Side-chain changes in a minibinder against a DUF4325 protein

Target, a DUF4325 domain-containing protein from Alphaproteobacteria: MDDAMTLQVADRFSRYPAGRDQNDGPFNGTAFRTVHLVPALNEAKKSGRKLNVSFEGVISYGSSFLEEAFGGLVRIERFKKSDLRKTLTITNTSPYSDRYERAIWRYIDNA

Starting binder, 63 residues: SIFTKGTVREQVDDFRLMLEDAGDSKKERKFVKKDIEEFIEVVKKENPELKNFAKKLVKKILN

Backbone model:
Amino acid sequence: MDDAMTLQVADRFSRYPAGRDQNDGPFNGTAFRTVHLVPALNEAKKSGRKLNVSFEGVISYGSSFLEEAFGGLVRIERFKKSDLRKTLTITNTSPYSDRYERAIWRYIDNA
Amino acid sequence: SIFTKGTVREQVDDFRLMLEDAGDSKKERKFVKKDIEEFIEVVKKENPELKNFAKKLVKKILN
């Protein structure tokens, strides 16, 4: 299946995601993971599709947000790293930088 | 309220990294500066108590 579902972080969640949990604010990594990311990964798997998470339109991020959202997929939600490598792709904010992608995979790999 | 001091600090650090990625590109630096201005306006609107803190941090990275 070459189709991909796309989760647009800026549209569906926030242009300013930050922090780990509700103590840090409403647009935190736990909320993104549980409300959007896990359900989207499960739906993609059910449909035989890949999931693209797009950061286009996101103005800024915090390292705690990315680690909680994506590292938490392995650490808390118990997704296998190899399964994530097969199903998850990242669109960066700019064609000139892969900074989001590099950080996300570092957090997944080190979880 | 959508920000804390901690989350503002992390978001400004992301802007610093974006400026580093932009390097000498005037076009890319201008886009990052525009995003910084928008961020400050959101802080002012949503968490006015953090406005001066956010401005102080932004000033350091634009220096």

The binder's first helix lies along target Y16 to A18 and I59 to S64, and reaches target S97 and R99. Its opening loop rests near target D24 to F27, and its second helix meets target R15, Y16 and I59. All structures and binding outcomes here come from computation, not experiment. Each variant changes residues of the current lead, initially the starting binder, and is compared with it.

1. T4Y+D14Y+E38Y. Binder T4 touches target D24, D14 bonds with target S60, Y61 and R99, and E38 with target R15 and Y16. The variant ranks far lower. It has no reliable pose, but trading salt bridges for bulky rings is a plausible cause.

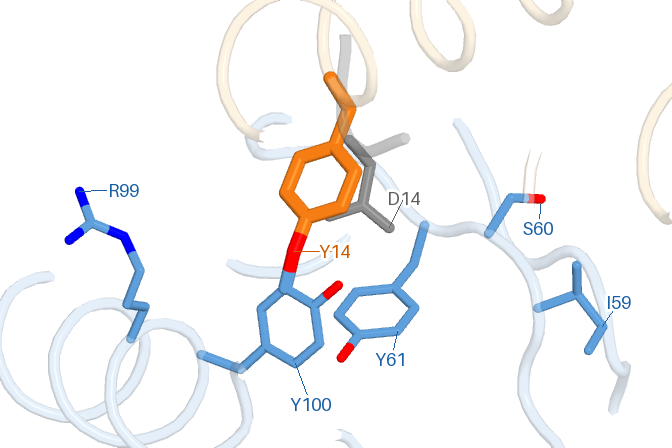
D14Y near target S60, Y61 and R99, with the old side chain gray, the new one orange and target residues blue. The close-ups each come from a single predicted structure, whose polar contacts are dashed; the text follows the consensus of the predictions, so the two can differ.

2. D21N+E28P. Binder D21 hydrogen-bonds to target S97 and pairs with target R99, while E28 grazes target Y96. The modelled interaction gets weaker, and the placement is uncertain. Asparagine cannot form a salt bridge and proline may disturb the second helix, so either could be responsible.

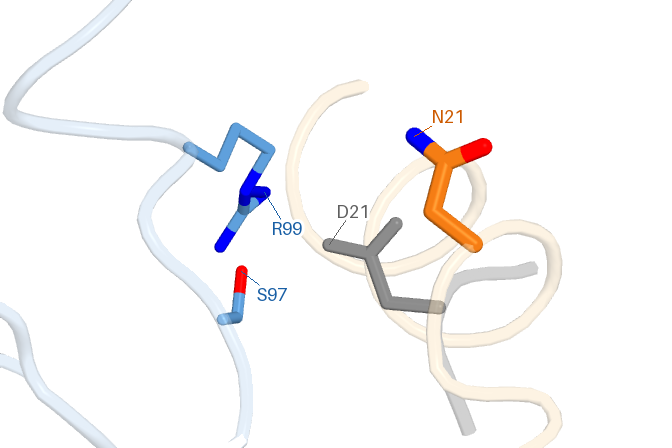
D21N overlaid on the earlier pose, beside target S97 and R99.

3. F3V+D14E+D35N. Binder F3 rests on target Y16, D14 on target Y61, and D35 on target I59. These changes are expected to hurt, and no dependable pose emerges. Glutamate keeps the charge at position 14, but its extra length may misplace the hydrogen bonds.

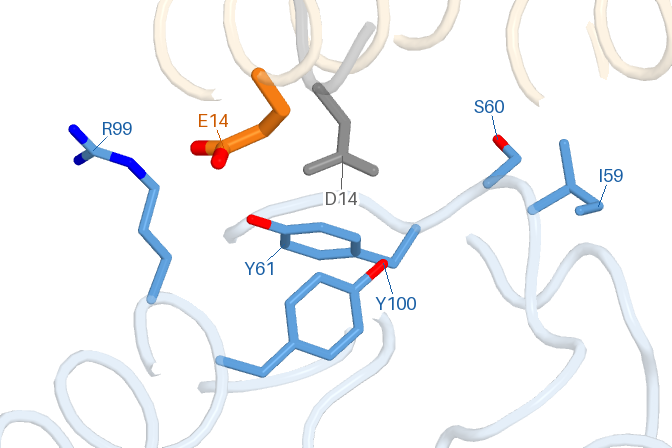
D14E beside target S60, Y61 and R99.

4. F3I+E38Y. Both original binder residues contact target Y16, and E38 also pairs with target R15. The modelled interaction gets much weaker. Without a trustworthy structure, disruption around target Y16 is only a guess.

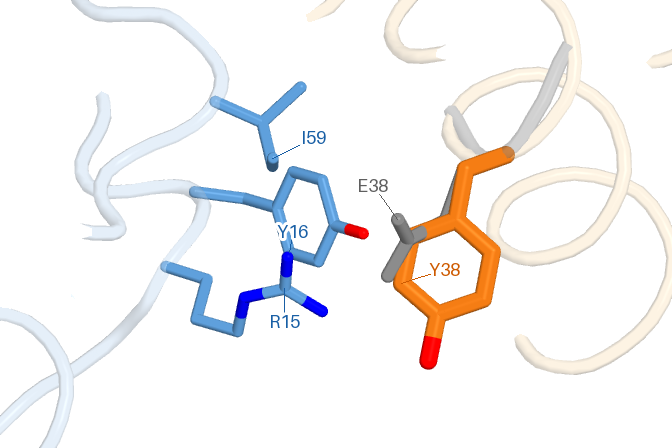
E38Y overlaid on the earlier pose, near target R15, Y16 and I59.

5. D14K+L17W+D21E. All three positions lie on the binder's first helix and contact target R99, the aspartates through salt bridges. This combination ranks far lower, with no settled pose. Lysine may repel the arginine, and tryptophan may crowd it.

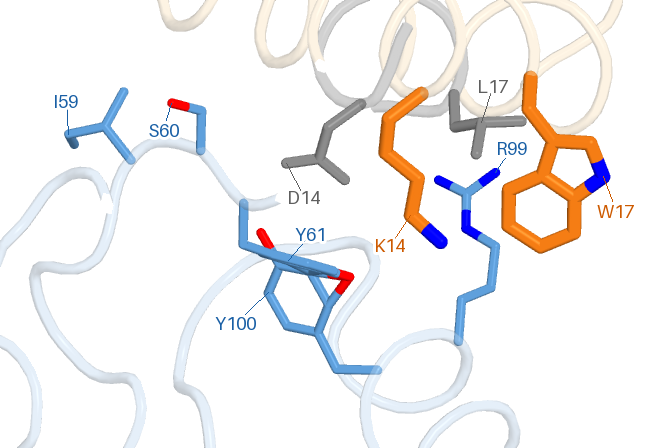
D14K and L17W near target S60, R99 and Y100.

6. F15N+V42I. Binder F15 covers target I59 and S60, and V42 touches target Y16. The pair is expected to hurt. I42 keeps its contact, but N15 finds no stable partner, and binder D14 loses its bonds to target S60 and R99. The ring probably helps seat the first helix.

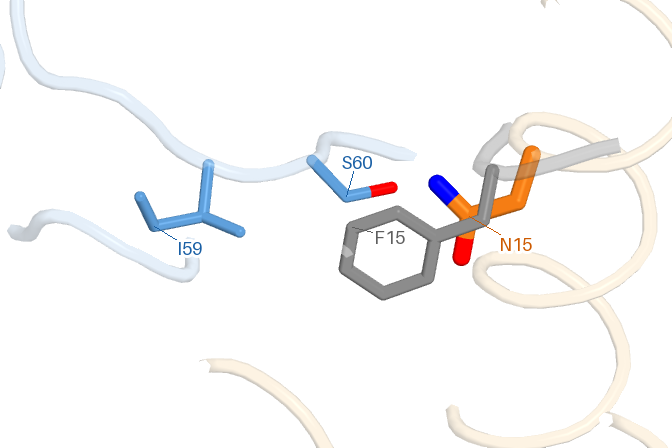
F15N beside target I59 and S60.

7. D21Y+F39T. Binder D21 bonds with target S97 and R99, while F39 lies against target Y16. The modelled interaction gets far weaker. The new contacts are uncertain, though removing both a charge pair and aromatic packing could explain the drop.

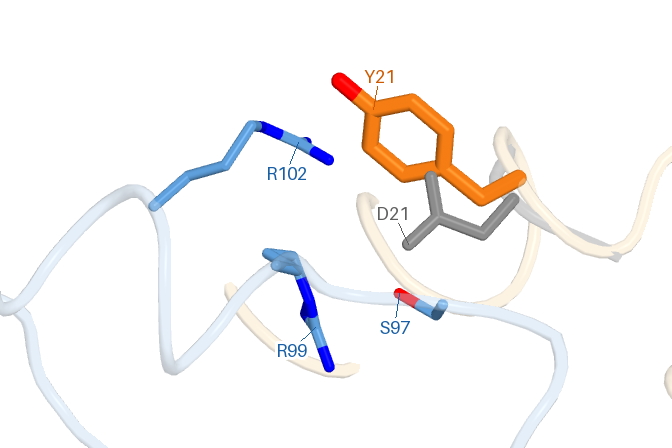
D21Y overlaid on the earlier pose, near target S97, R99 and R102.

8. D14F+E38L+F39M. Binder D14 and E38 pair with target R99 and R15 respectively, and F39 meets target Y16. The result ranks far lower and cannot be placed reliably. Hydrophobic replacements may leave polar target groups without partners.

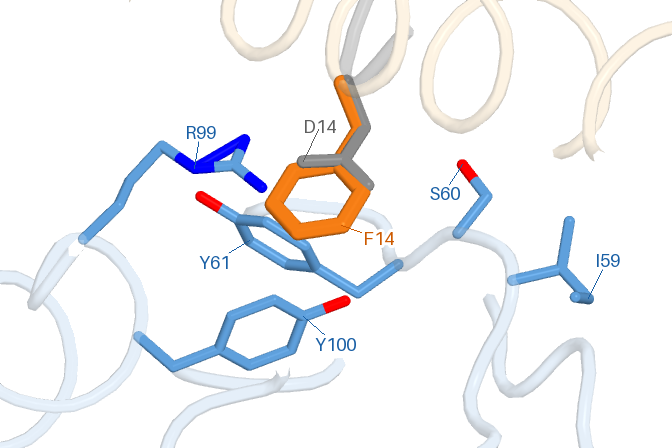
D14F overlaid on the earlier pose, among target S60, Y61 and R99.

9. E10D+D21E. Binder E10 touches target G62 and hydrogen-bonds to target S64, while D21 engages target S97 and R99. The variant ranks lower. D10 keeps only the glycine contact, and E21 leaves target S97 and moves its salt bridge to target R102. The charges are unchanged, so reach seems to matter.

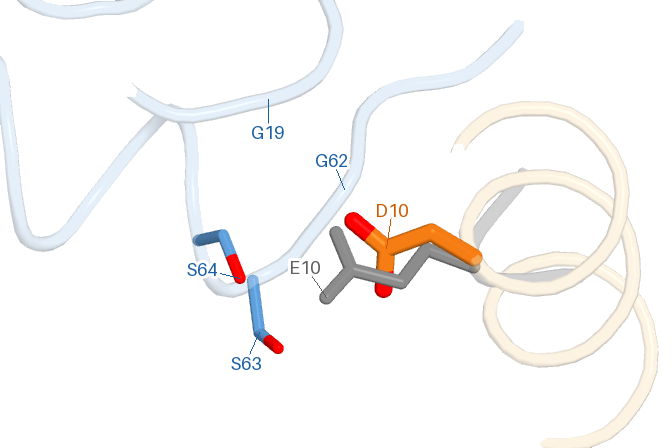
E10D beside target G62, S63 and S64.

10. E10D+D14K. Binder E10 bonds with target S64, and D14 with target S60, Y61 and R99. Together these changes are expected to hurt badly. No clear pose results, but a positive charge near target R99 is again a suspect.

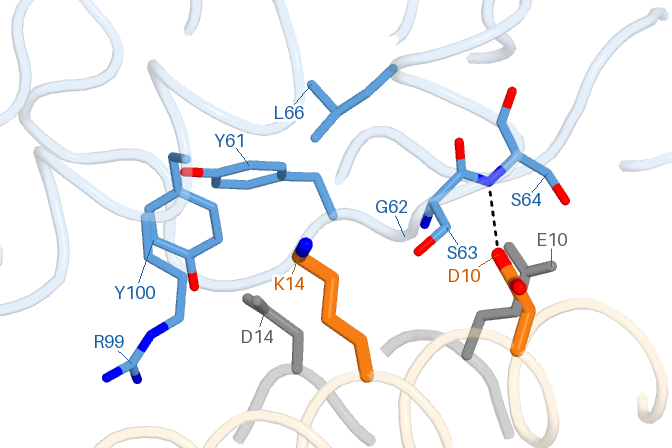
D14K and E10D near target Y61, S64 and R99.

11. F3V+M18I. Binder F3 sits on target Y16, while M18 only brushes target I59, S60, R99 and Y100. The modelled interaction gets much weaker, leaving the pose in doubt. Losing the ring may cost packing, and beta-branched isoleucine may fit the helix poorly.

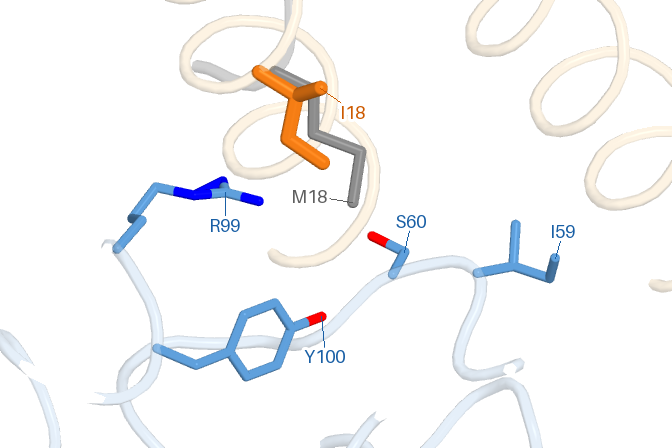
M18I overlaid on the earlier pose, near target I59, S60 and Y100.

12. Q11L+E28K. Binder Q11 hydrogen-bonds to the backbone of target Y16 and P17 and nestles against target A18, S60 and Y61. Binder E28 grazes target Y96. The variant ranks far higher and becomes the current lead. L11 trades the side-chain hydrogen bonds for packing against target Y16, keeping its other contacts, and K28 settles on target Y96. Leucine probably suits these tyrosine-lined surroundings, though either change could supply the gain.

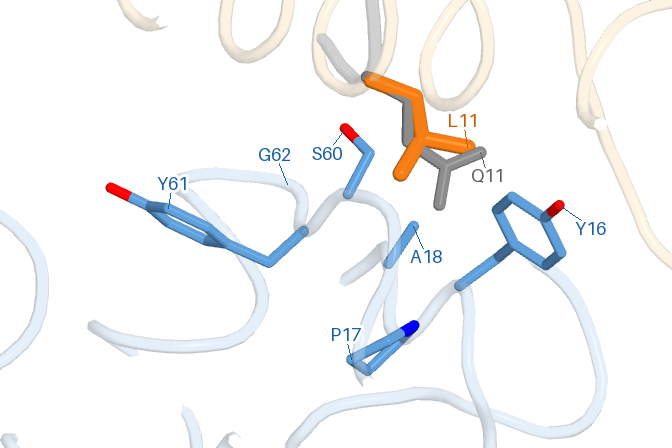
Q11L among target Y16, A18, S60 and Y61.

13. M18Q+V32I. In the current lead, M18 touches target S60 and V32 has no lasting target contact. The modelled interaction gets stronger, and both changes carry forward. Q18 hydrogen-bonds to the backbone of target I59, which methionine's side chain is ill equipped to do. That may explain the gain, although I32, still without a stable contact, could help indirectly.

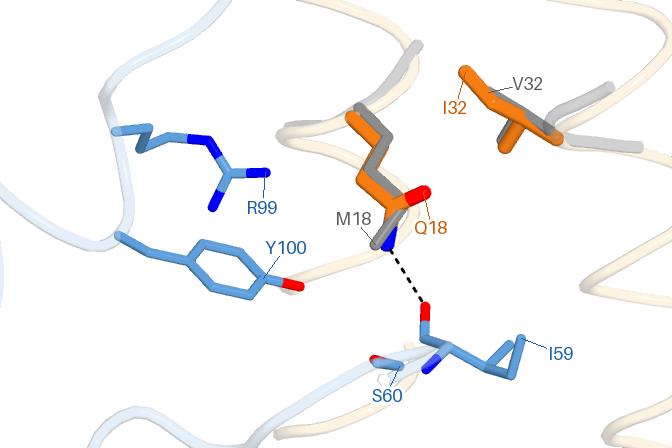
M18Q and V32I with target I59, S60, R99 and Y100.

14. F3M+D21E. Binder F3 leans on target Y16, and D21 bonds with target S97 and R99. This pair ranks far lower. E21 retains both bonds, whereas M3 loses steady contact, which points toward the missing ring without proving it responsible.

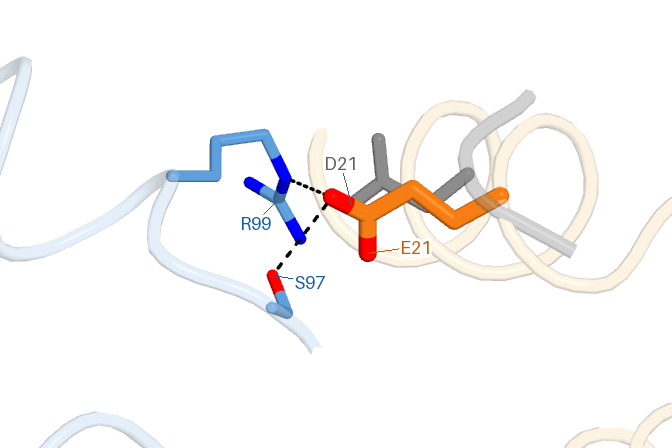
D21E beside target S97 and R99.

15. S1N+F15Y. Binder S1 skims target G25 and P26, and F15 covers target I59 and S60. The changes are expected to hurt greatly. Both new residues keep the old contacts, so these do not explain the drop. One possibility is that the added hydroxyl is costly to bury.

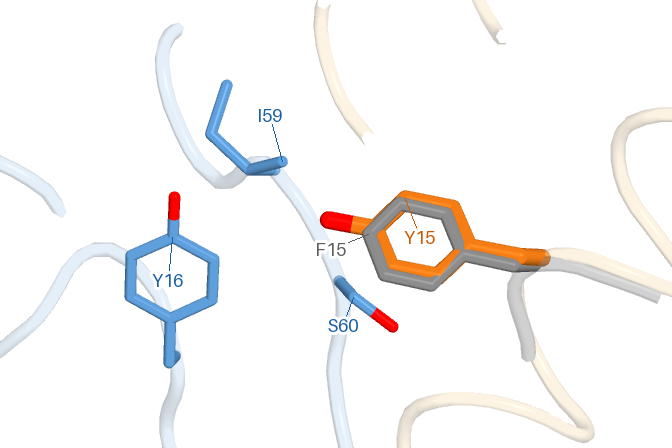
F15Y near target Y16, I59 and S60.

16. E10R+L17Y. Binder E10 hydrogen-bonds to target S63 and S64, and L17 lies along target R99. The modelled interaction gets weaker. R10 makes only glancing contact, and Y17 has no stable partner. The target serines begin a helix, where exposed backbone NH groups probably favor a carboxylate over arginine.

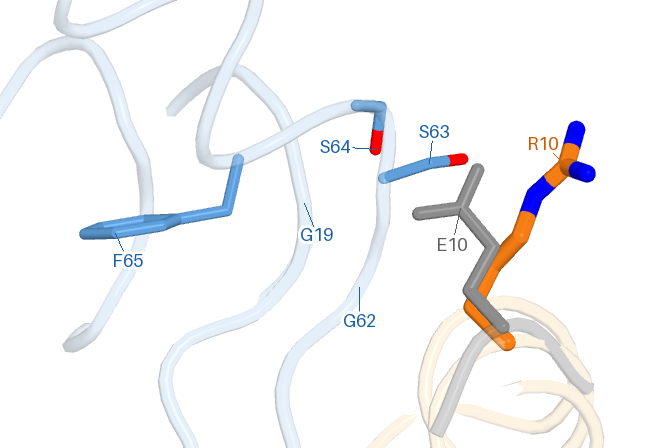
E10R beside target G62, S63 and S64.

17. D14N+F31K+E38K. Binder D14 contacts target S60, Y61 and R99, F31 has no consistent contact, and E38 pairs with target R15. The set is expected to help and becomes the current lead. N14 gives up the salt bridge but hydrogen-bonds to target S60, Y100 and the Y61 backbone. K31 brushes target Y96, and K38 rests on target I59. An amide both donates and accepts hydrogen bonds, which may suit position 14.

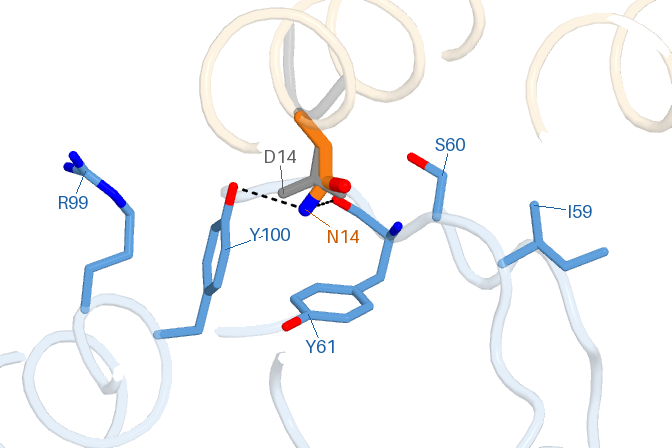
D14N among target S60, Y61, R99 and Y100.

18. K38E+E49H. Binder K38 touches target I59, while E49, on the third helix, has no regular target contact. The ranking is essentially unchanged, and the current lead stays. E38 regains its salt bridge to target R15 without evident benefit, suggesting that the previous gain owes more to binder N14 or K31.

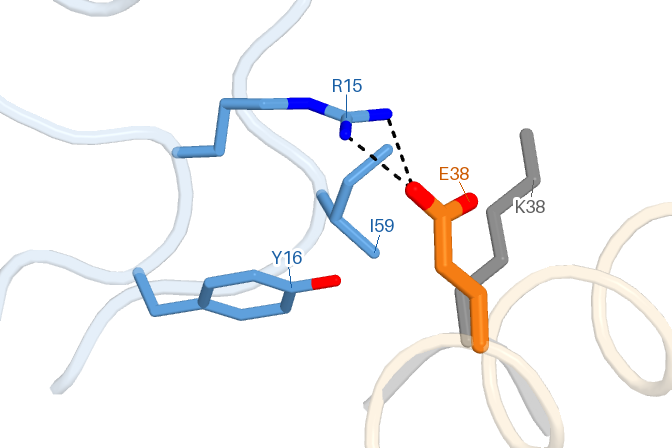
K38E near target R15, Y16 and I59.

The best design overall is variant 17, which carries Q11L+D14N+M18Q+E28K+F31K+V32I+E38K. It ranks far higher than the start, and its interface is predicted with confidence.

Final binder: SIFTKGTVRELVDNFRLQLEDAGDSKKKRKKIKKDIEKFIEVVKKENPELKNFAKKLVKKILN

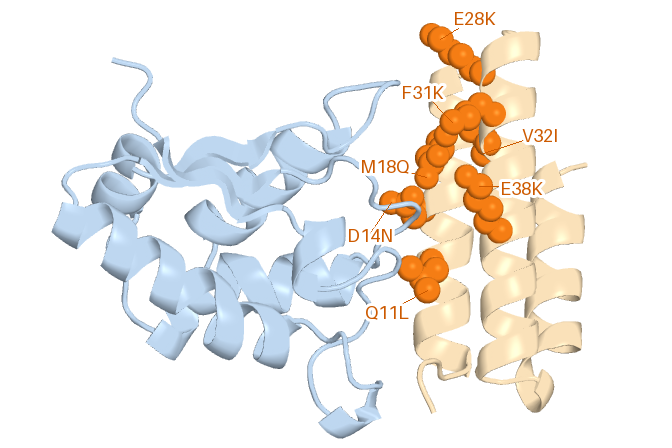
The final complex, with the target pale blue, the binder pale orange and side chains that differ from the start as orange spheres.

The predictions favor an interface carried by the binder's first helix. Its hydrophobic part is L11, between target Y16 and Y61, and F15, on target I59 and S60. Around these sit polar groups of suitable reach: E10 for target S63 and S64, a small amide at 14 for target S60 and Y100, Q18 for the target I59 backbone, and D21 for target S97 and R99. Binder F3 and F39 add rings against target Y16, L17 covers target R99, and K28 and I32 meet target Y96. Binder position 38 appears to accept lysine or glutamate.

Because the changes come in groups, each preference is an inference. With that caution, the predictions argue against replacing the binder's phenylalanines at 3, 15 and 39, placing long, bulky or positive side chains at 14, and altering the length or charge of the acids at 10 and 21.